# Designing a minibinder against a Lactobacillaceae phage-associated protein

The site on this phage-associated protein from Lactobacillaceae poses a problem of mixed chemistry. Its largely helical surface places aromatic and sulfur-containing side chains among acids and amides, so a binder must cover nonpolar patches without leaving polar groups stranded from water. All structures here are predicted, and every verdict on binding reflects a model's assessment of the interface, not an experiment.

Target sequence: MAVQLANWLRVENYFEREGDLNIDPLTQMKVIKLLYIAYGRFLAATGNKLFSSTIVHFQYGPLITEVHDKFNGKSVLDIDKPDKEAMDDYNLVSQDGEIADLLSKVNEDYINYNAARLSKQTHQPGSPWDLTPDRQVIKDQLIFDTFKRGIEE

Starting binder: EPPRLGVDALEQRYVRLLRRRIRDDPAFSARLAGRDDAWLQENARRKMAEIDEDGDGLLTLAEFQRGMRRR

Here is the predicted structure of the unmutated complex.
Amino acid sequence: MAVQLANWLRVENYFEREGDLNIDPLTQMKVIKLLYIAYGRFLAATGNKLFSSTIVHFQYGPLITEVHDKFNGKSVLDIDKPDKEAMDDYNLVSQDGEIADLLSKVNEDYINYNAARLSKQTHQPGSPWDLTPDRQVIKDQLIFDTFKRGIEE
Amino acid sequence: EPPRLGVDALEQRYVRLLRRRIRDDPAFSARLAGRDDAWLQENARRKMAEIDEDGDGLLTLAEFQRGMRRR
């Protein structure tokens, strides 16, 4: 589920911040953008969906409805201290080496991007977000076609 | 009760970090020349076993962080 992957990223961010105080706090918007990138990479590489949650056109970029609903009202998702739910999700997701490697690589590639920069990236003309009307589902075919060309928008 | 991480999950994370450093740091890569993936896995297993003093396969965040800062 997308929430379990989001919790993996939250716990990983906690680990990264313990080792480097210059890493920015994790926001809901950044988590959602990282998961969108991971979804696109997985879809382009395998033809399969990383998660079943809908991805919709939102003012600030692609929105993953399940994650937004889970963390509604919270803009900051960094963890001072991981709780049991987040730790259990981290343990579970880590059992799948392919998914853990995917998330780790996406996190690493975008470690220094803030949510605004990722939002701007997904707003580029011709991106799946740009081609999708407001509040409508961003079709997998658009995401696949874009990421297959090596364009992470 | 403090939350705990599975030693297996932390072991795999440690292997990922080693692979990344080998990829990105030529001096580190040179020091490990001749070490294959099996060695990396075993090295990670040994490190987690040192940190998991109770041997129960679970670590608090504090235990993990303290152990990872010791080299």

The 71-residue binder approaches through its N-terminal loop and helices 1 and 4. Each candidate is compared with its parent, the best design up to that point.

## 1. Leu61Ile

Leu61Ile is predicted to be neutral, and the parent stays. In helix 4, the leucine rests against target Tyr14, Phe15 and Pro82. Isoleucine is similarly nonpolar, but the candidate's placement is uncertain, so its contacts cannot explain the result.

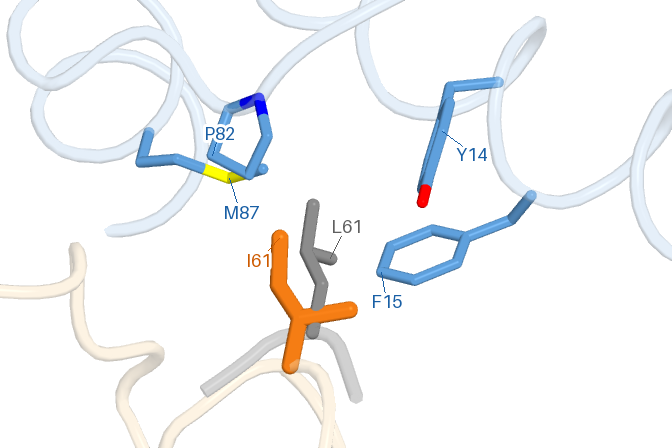
Leu61Ile near target Tyr14, Phe15, Pro82 and Met87, with the old side chain gray, the new one orange and target residues blue. Throughout, dashed lines are the polar contacts of just the one model drawn; the text goes by what most predictions agree on, which may be fewer bonds.

## 2. Leu5Asn

With Leu5Asn, the candidate is expected to be a weaker binder and is dropped. This loop leucine lies against target Phe15 and Met87. No reliable pose emerges for asparagine, whose amide is plausibly too polar for those neighbors.

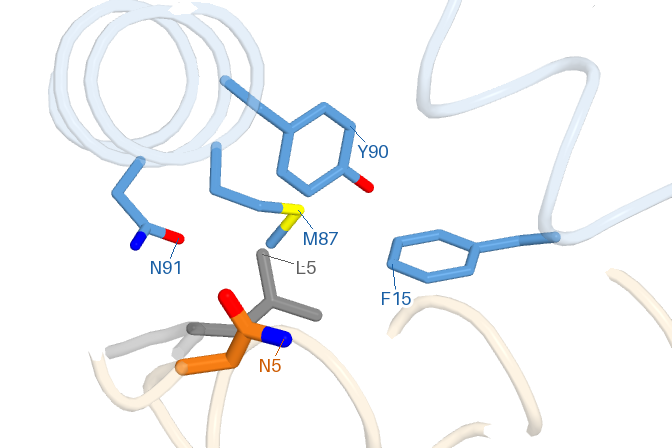
Leu5Asn beside target Phe15, Met87, Tyr90 and Asn91.

## 3. Gln65Leu and Arg69Gln

Together, Gln65Leu and Arg69Gln are predicted to be tolerated, leaving the parent in place. In helix 4, Gln65 hydrogen-bonds to target Tyr14 and touches Glu18, while Arg69 forms a salt bridge with that glutamate. Leu65 instead packs against Tyr14, and Gln69 makes no lasting contact. Either the polar links matter little or the new packing offsets their loss.

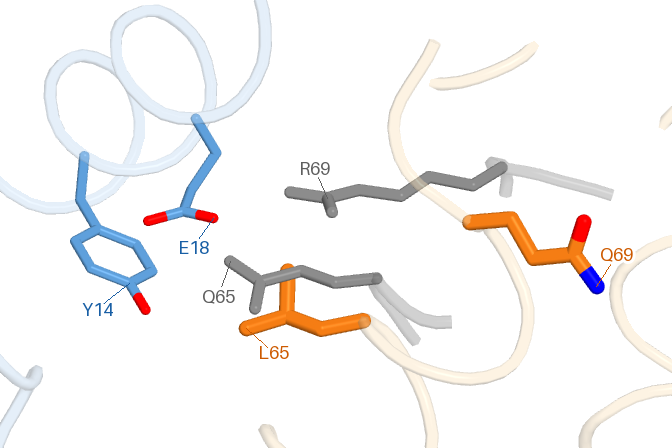
Gln65Leu and Arg69Gln with target Tyr14 and Glu18.

## 4. Arg4Lys and Phe64Tyr

Arg4Lys with Phe64Tyr is predicted to be beneficial, and this candidate becomes the parent. In the loop, Arg4 only grazes target Met87 and Asn91, whereas Lys4 hydrogen-bonds to Asn91 through its backbone. In helix 4, Tyr64 retains the phenylalanine's contact with target Phe15, while binder Leu61 loses target Pro82. A better-seated loop could explain the gain, but this comparison cannot separate the edits.

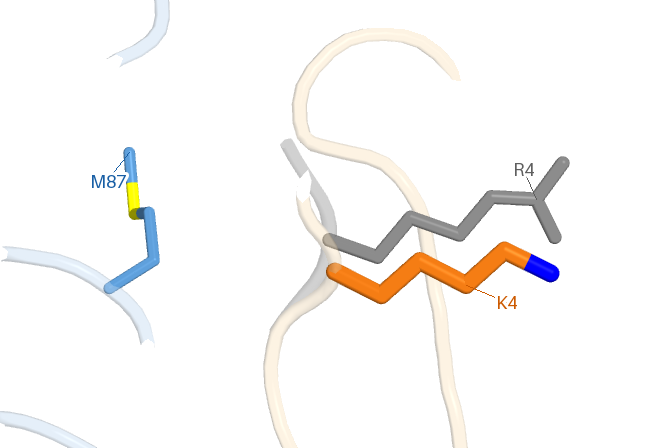
Arg4Lys near target Met87.

## 5. Gly6Leu

Gly6Leu yields what is expected to be a stronger binder and is carried forward. Leucine preserves glycine's backbone hydrogen bond to target Asn91 and adds packing against Asn91 and Gln95. Covering more surface, and perhaps stiffening the loop, apparently outweighs binder Arg16's lost contacts with target Trp8 and Glu12.

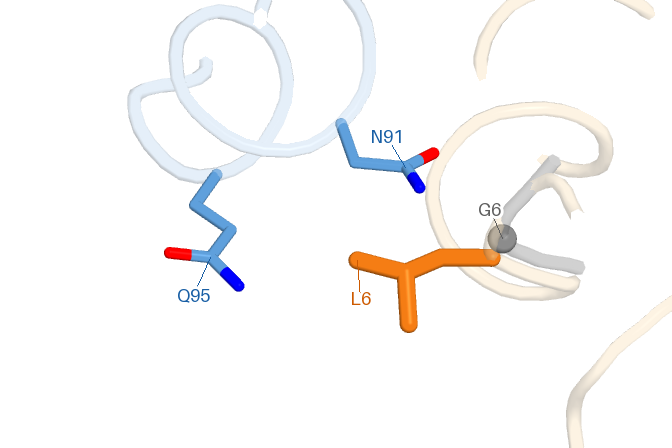
Gly6Leu against target Asn91 and Gln95.

## 6. Leu5His

Leu5His is predicted to be severely damaging and is discarded. The parent's leucine packs against target Met87, whereas the candidate cannot be placed with confidence. A flat, polar imidazole probably substitutes poorly for an aliphatic side chain here.

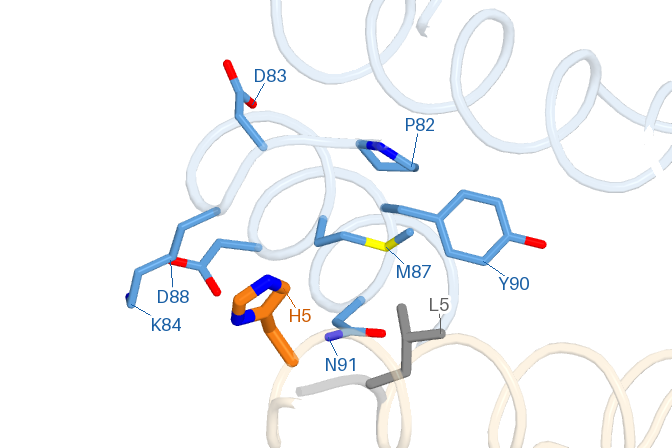
Leu5His among target residues including Met87, Tyr90 and Asn91.

## 7. Leu5Lys

The Leu5Lys candidate is expected to be a much weaker binder, so leucine stays. Again the pose is unresolved. Lysine has a hydrocarbon stem, but its charged tip may be costly to shield from water beside target Met87.

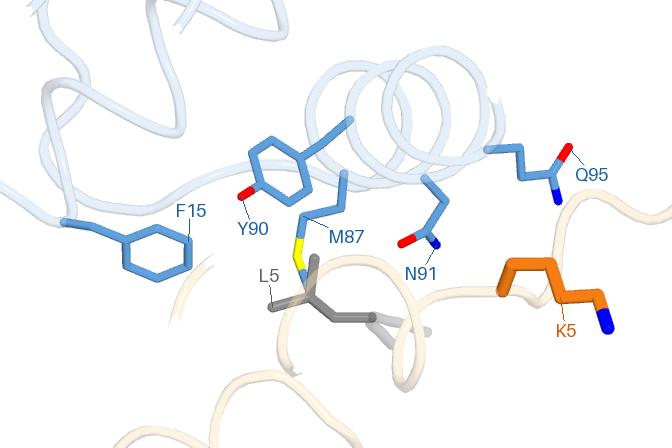
Leu5Lys, superimposed on the parent's pose, near target Phe15, Met87, Tyr90, Asn91 and Gln95.

## 8. Tyr64Phe

The reversion Tyr64Phe is predicted to be neutral, and tyrosine is retained. Both rings pack against target Phe15, so the hydroxyl appears dispensable. This points toward Arg4Lys as the source of candidate 4's gain, although the loop has since changed.

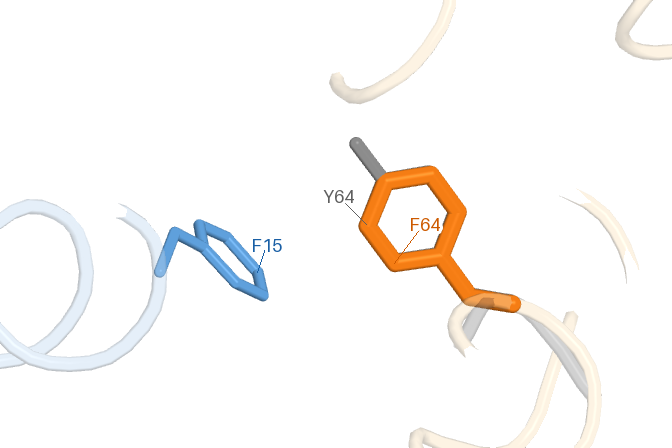
Tyr64Phe beside target Phe15.

## 9. Leu5Asp

Leu5Asp is predicted to be strongly deleterious and is rejected. A short carboxylate replaces the leucine contacting target Met87, and no dependable pose results. Since neutral, positive and negative polar replacements all fare worse, the likeliest requirement is nonpolar character.

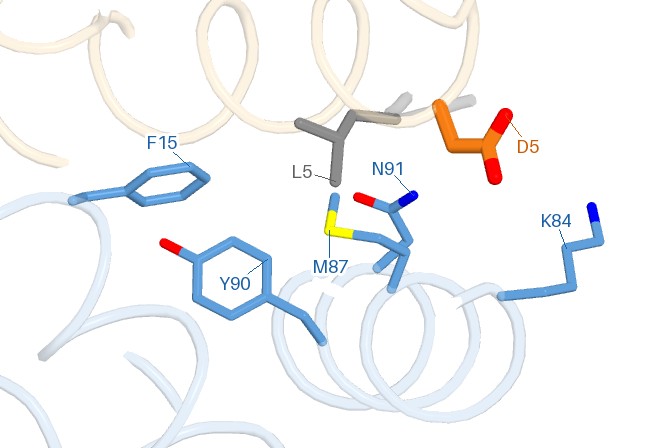
Leu5Asp near target Phe15, Lys84, Met87, Tyr90 and Asn91.

## 10. Arg45Gln and Gln65Glu

Arg45Gln plus Gln65Glu is predicted to be tolerated, without displacing the parent. Position 45, in helix 3, makes no steady target contact in either form. Gln65 hydrogen-bonds to target Tyr14 and Glu18; Glu65 keeps the Tyr14 bond and packs against that ring, but brings like charge near Glu18. New contacts from binder Arg16 to target Trp8 and binder Leu61 to target Lys81 may offset the repulsion.

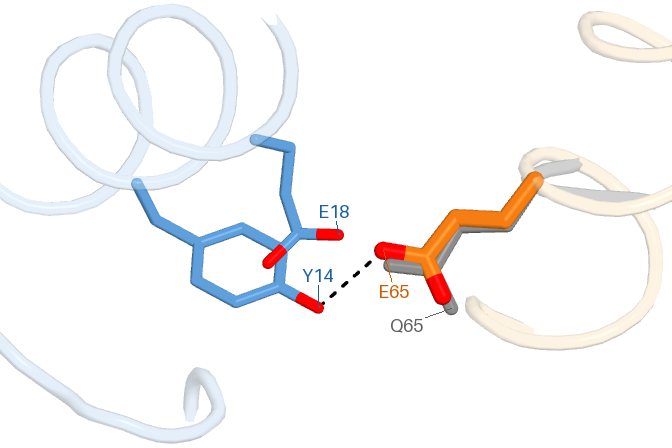
Gln65Glu with target Tyr14 and Glu18.

## 11. Arg13Phe and Leu61His

Combining Arg13Phe and Leu61His is predicted to be neutral, so neither is adopted. In helix 1, Phe13 gives up arginine's salt bridge to target Glu12 but still covers Glu12 and Phe15, and reaches Glu16. His61 exchanges leucine's contact with target Met87 for hydrogen bonds to Tyr14 and Glu18. Binder Gln65 loses its Tyr14 bond, while binder Arg16 trades its bond to target Ser104 for contacts with Trp8, Glu12 and Tyr90. These exchanges seem to balance.

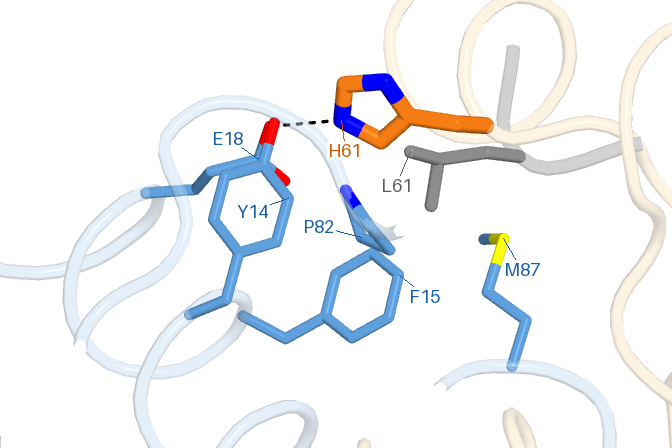
Leu61His among target Tyr14, Phe15, Glu18, Pro82 and Met87.

## 12. Tyr64Glu

With Tyr64Glu, the design is expected to be a far weaker binder, and the parent stands. Glutamate scarcely reaches target Phe15, where tyrosine packs, and a new salt bridge from binder Arg16 to target Glu12 does not compensate. Since phenylalanine is tolerated, the ring's nonpolar surface is probably what counts.

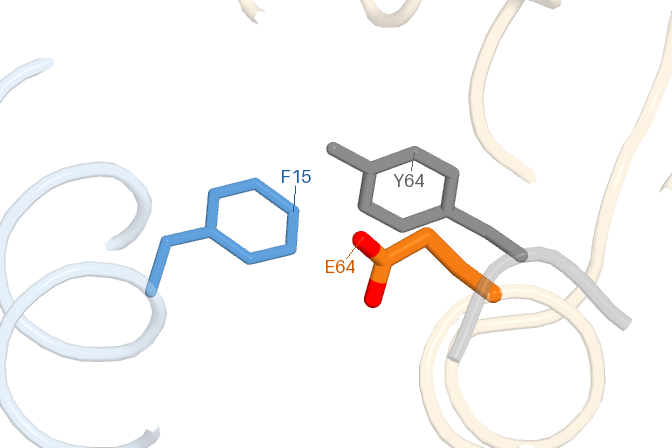
Tyr64Glu beside target Phe15.

## 13. Leu6His, Arg13Tyr, Arg16Tyr and Arg23Ser

Leu6His, Arg13Tyr, Arg16Tyr and Arg23Ser are jointly predicted to be highly damaging and are set aside. In the parent, Leu6 covers target Asn91 and Gln95, Arg13 and Arg23 pair with target Glu12 and Glu108 respectively, and Arg16 hydrogen-bonds to target Ser104. The candidate has no trustworthy pose. Removing so much positive charge opposite an acidic surface may be responsible, but no edit is isolated.

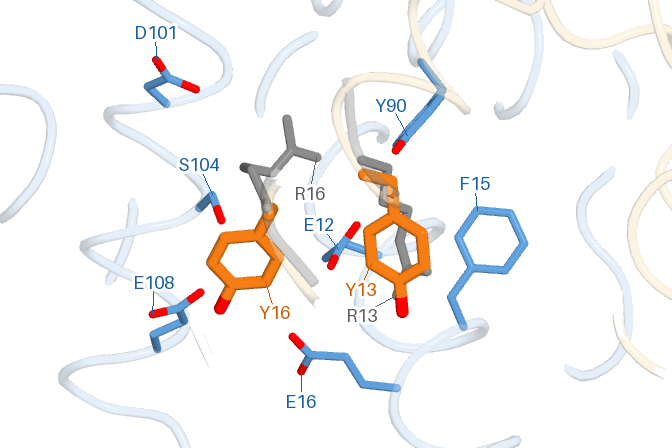
Arg13Tyr and Arg16Tyr, overlaid on the parent's pose, near target residues including Glu12, Phe15, Ser104 and Glu108.

## 14. Lys4Leu and Leu61Arg

The pair Lys4Leu and Leu61Arg is predicted to be markedly deleterious and goes no further. The parent's Lys4 backbone bonds to target Asn91, and its Leu61 contacts target Tyr14, Phe15 and Met87. The candidate's placement is doubtful. Arginine may suit that nonpolar patch poorly, though the loop edit could also contribute.

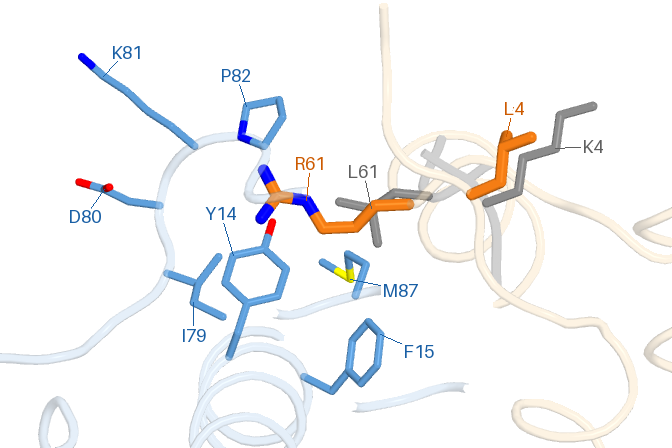
Leu61Arg and Lys4Leu with target residues including Tyr14, Phe15, Pro82 and Met87.

## 15. Leu6Tyr and Leu61Lys

Leu6Tyr with Leu61Lys gives what is expected to be a much weaker binder, leaving the parent unchanged. Tyr6 keeps leucine's hold on target Asn91 but loses Gln95. Lys61 stays against target Tyr14 and Phe15, leaves Met87 and forms a salt bridge with Glu18. Binder Arg16 stops packing against target Ser104, and binder Gln65 loses its Tyr14 bond. Positive charge at 61 is again suspect, though again not tested alone.

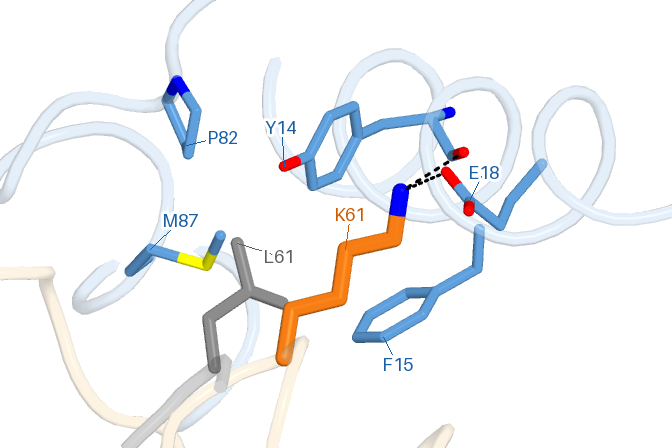
Leu61Lys near target Tyr14, Phe15, Glu18, Pro82 and Met87.

## 16. Ile22Val, Gln41Arg, Leu61Ala and Gln65Ile

Ile22Val, Gln41Arg, Leu61Ala and Gln65Ile are together predicted to be advantageous, and all are kept. Positions 22 (helix 1) and 41 (helix 3) have no steady target contact before or after. Ala61 only brushes leucine's former partners, while Ile65 replaces glutamine's hydrogen bonds with packing across target Tyr14, Phe15 and Glu18. Binder Leu5 gains target Tyr90, although binder Leu6 loses target Gln95, binder Arg20 loses its bridge to target Glu16, and binder Asp24 nears the like-charged target Glu108. Shrinking position 61 may make room for Ile65, but credit belongs to the set.

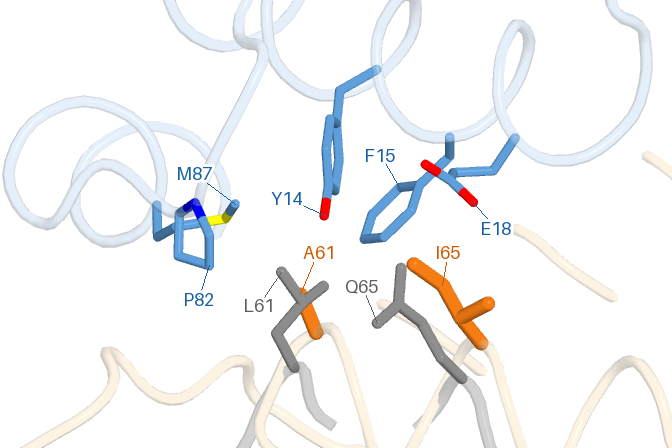
Gln65Ile and Leu61Ala with target Tyr14, Phe15, Glu18, Pro82 and Met87.

## The resulting design

Candidate 16 is the best overall, with a confidently modelled interface, and is expected to be a far stronger binder than the starting design.

Final binder: EPPKLLVDALEQRYVRLLRRRVRDDPAFSARLAGRDDAWLRENARRKMAEIDEDGDGLLTAAEYIRGMRRR

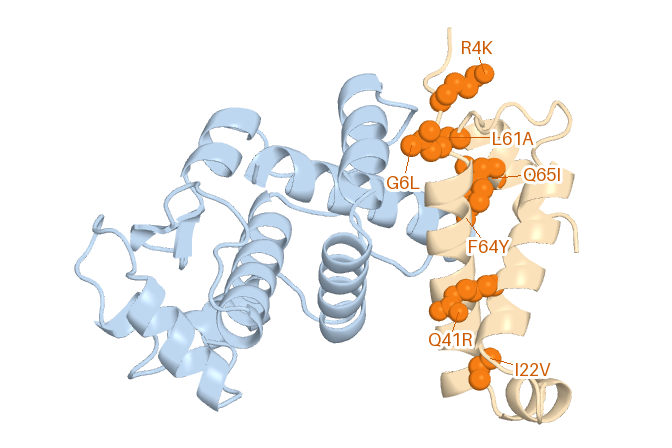
The final complex, with the target pale blue, the binder pale orange and side chains that differ from the start as orange spheres.

## What the target asks of a binder

The predictions favor nonpolar coverage of target Phe15 and Met87. The clearest preferences are leucine at binder position 5 and an aromatic ring, phenylalanine or tyrosine, at 64. In the binder's loop, they favor backbone hydrogen bonds from positions 4 and 6 to target Asn91, with leucine preferred to glycine at 6.

Binder position 65 accepts varied chemistry, and the best design pairs isoleucine there with alanine at 61. That design also retains Arg13 against target Glu12, Arg16 against target Ser104, and Arg20 and Arg23 against target Glu108, although not every salt bridge appears essential.

The predictions argue against polar or charged side chains at binder position 5 and glutamate at 64. More tentatively, because the evidence comes from combined edits, they discourage lysine or arginine at 61 and removing several helix 1 arginines at once.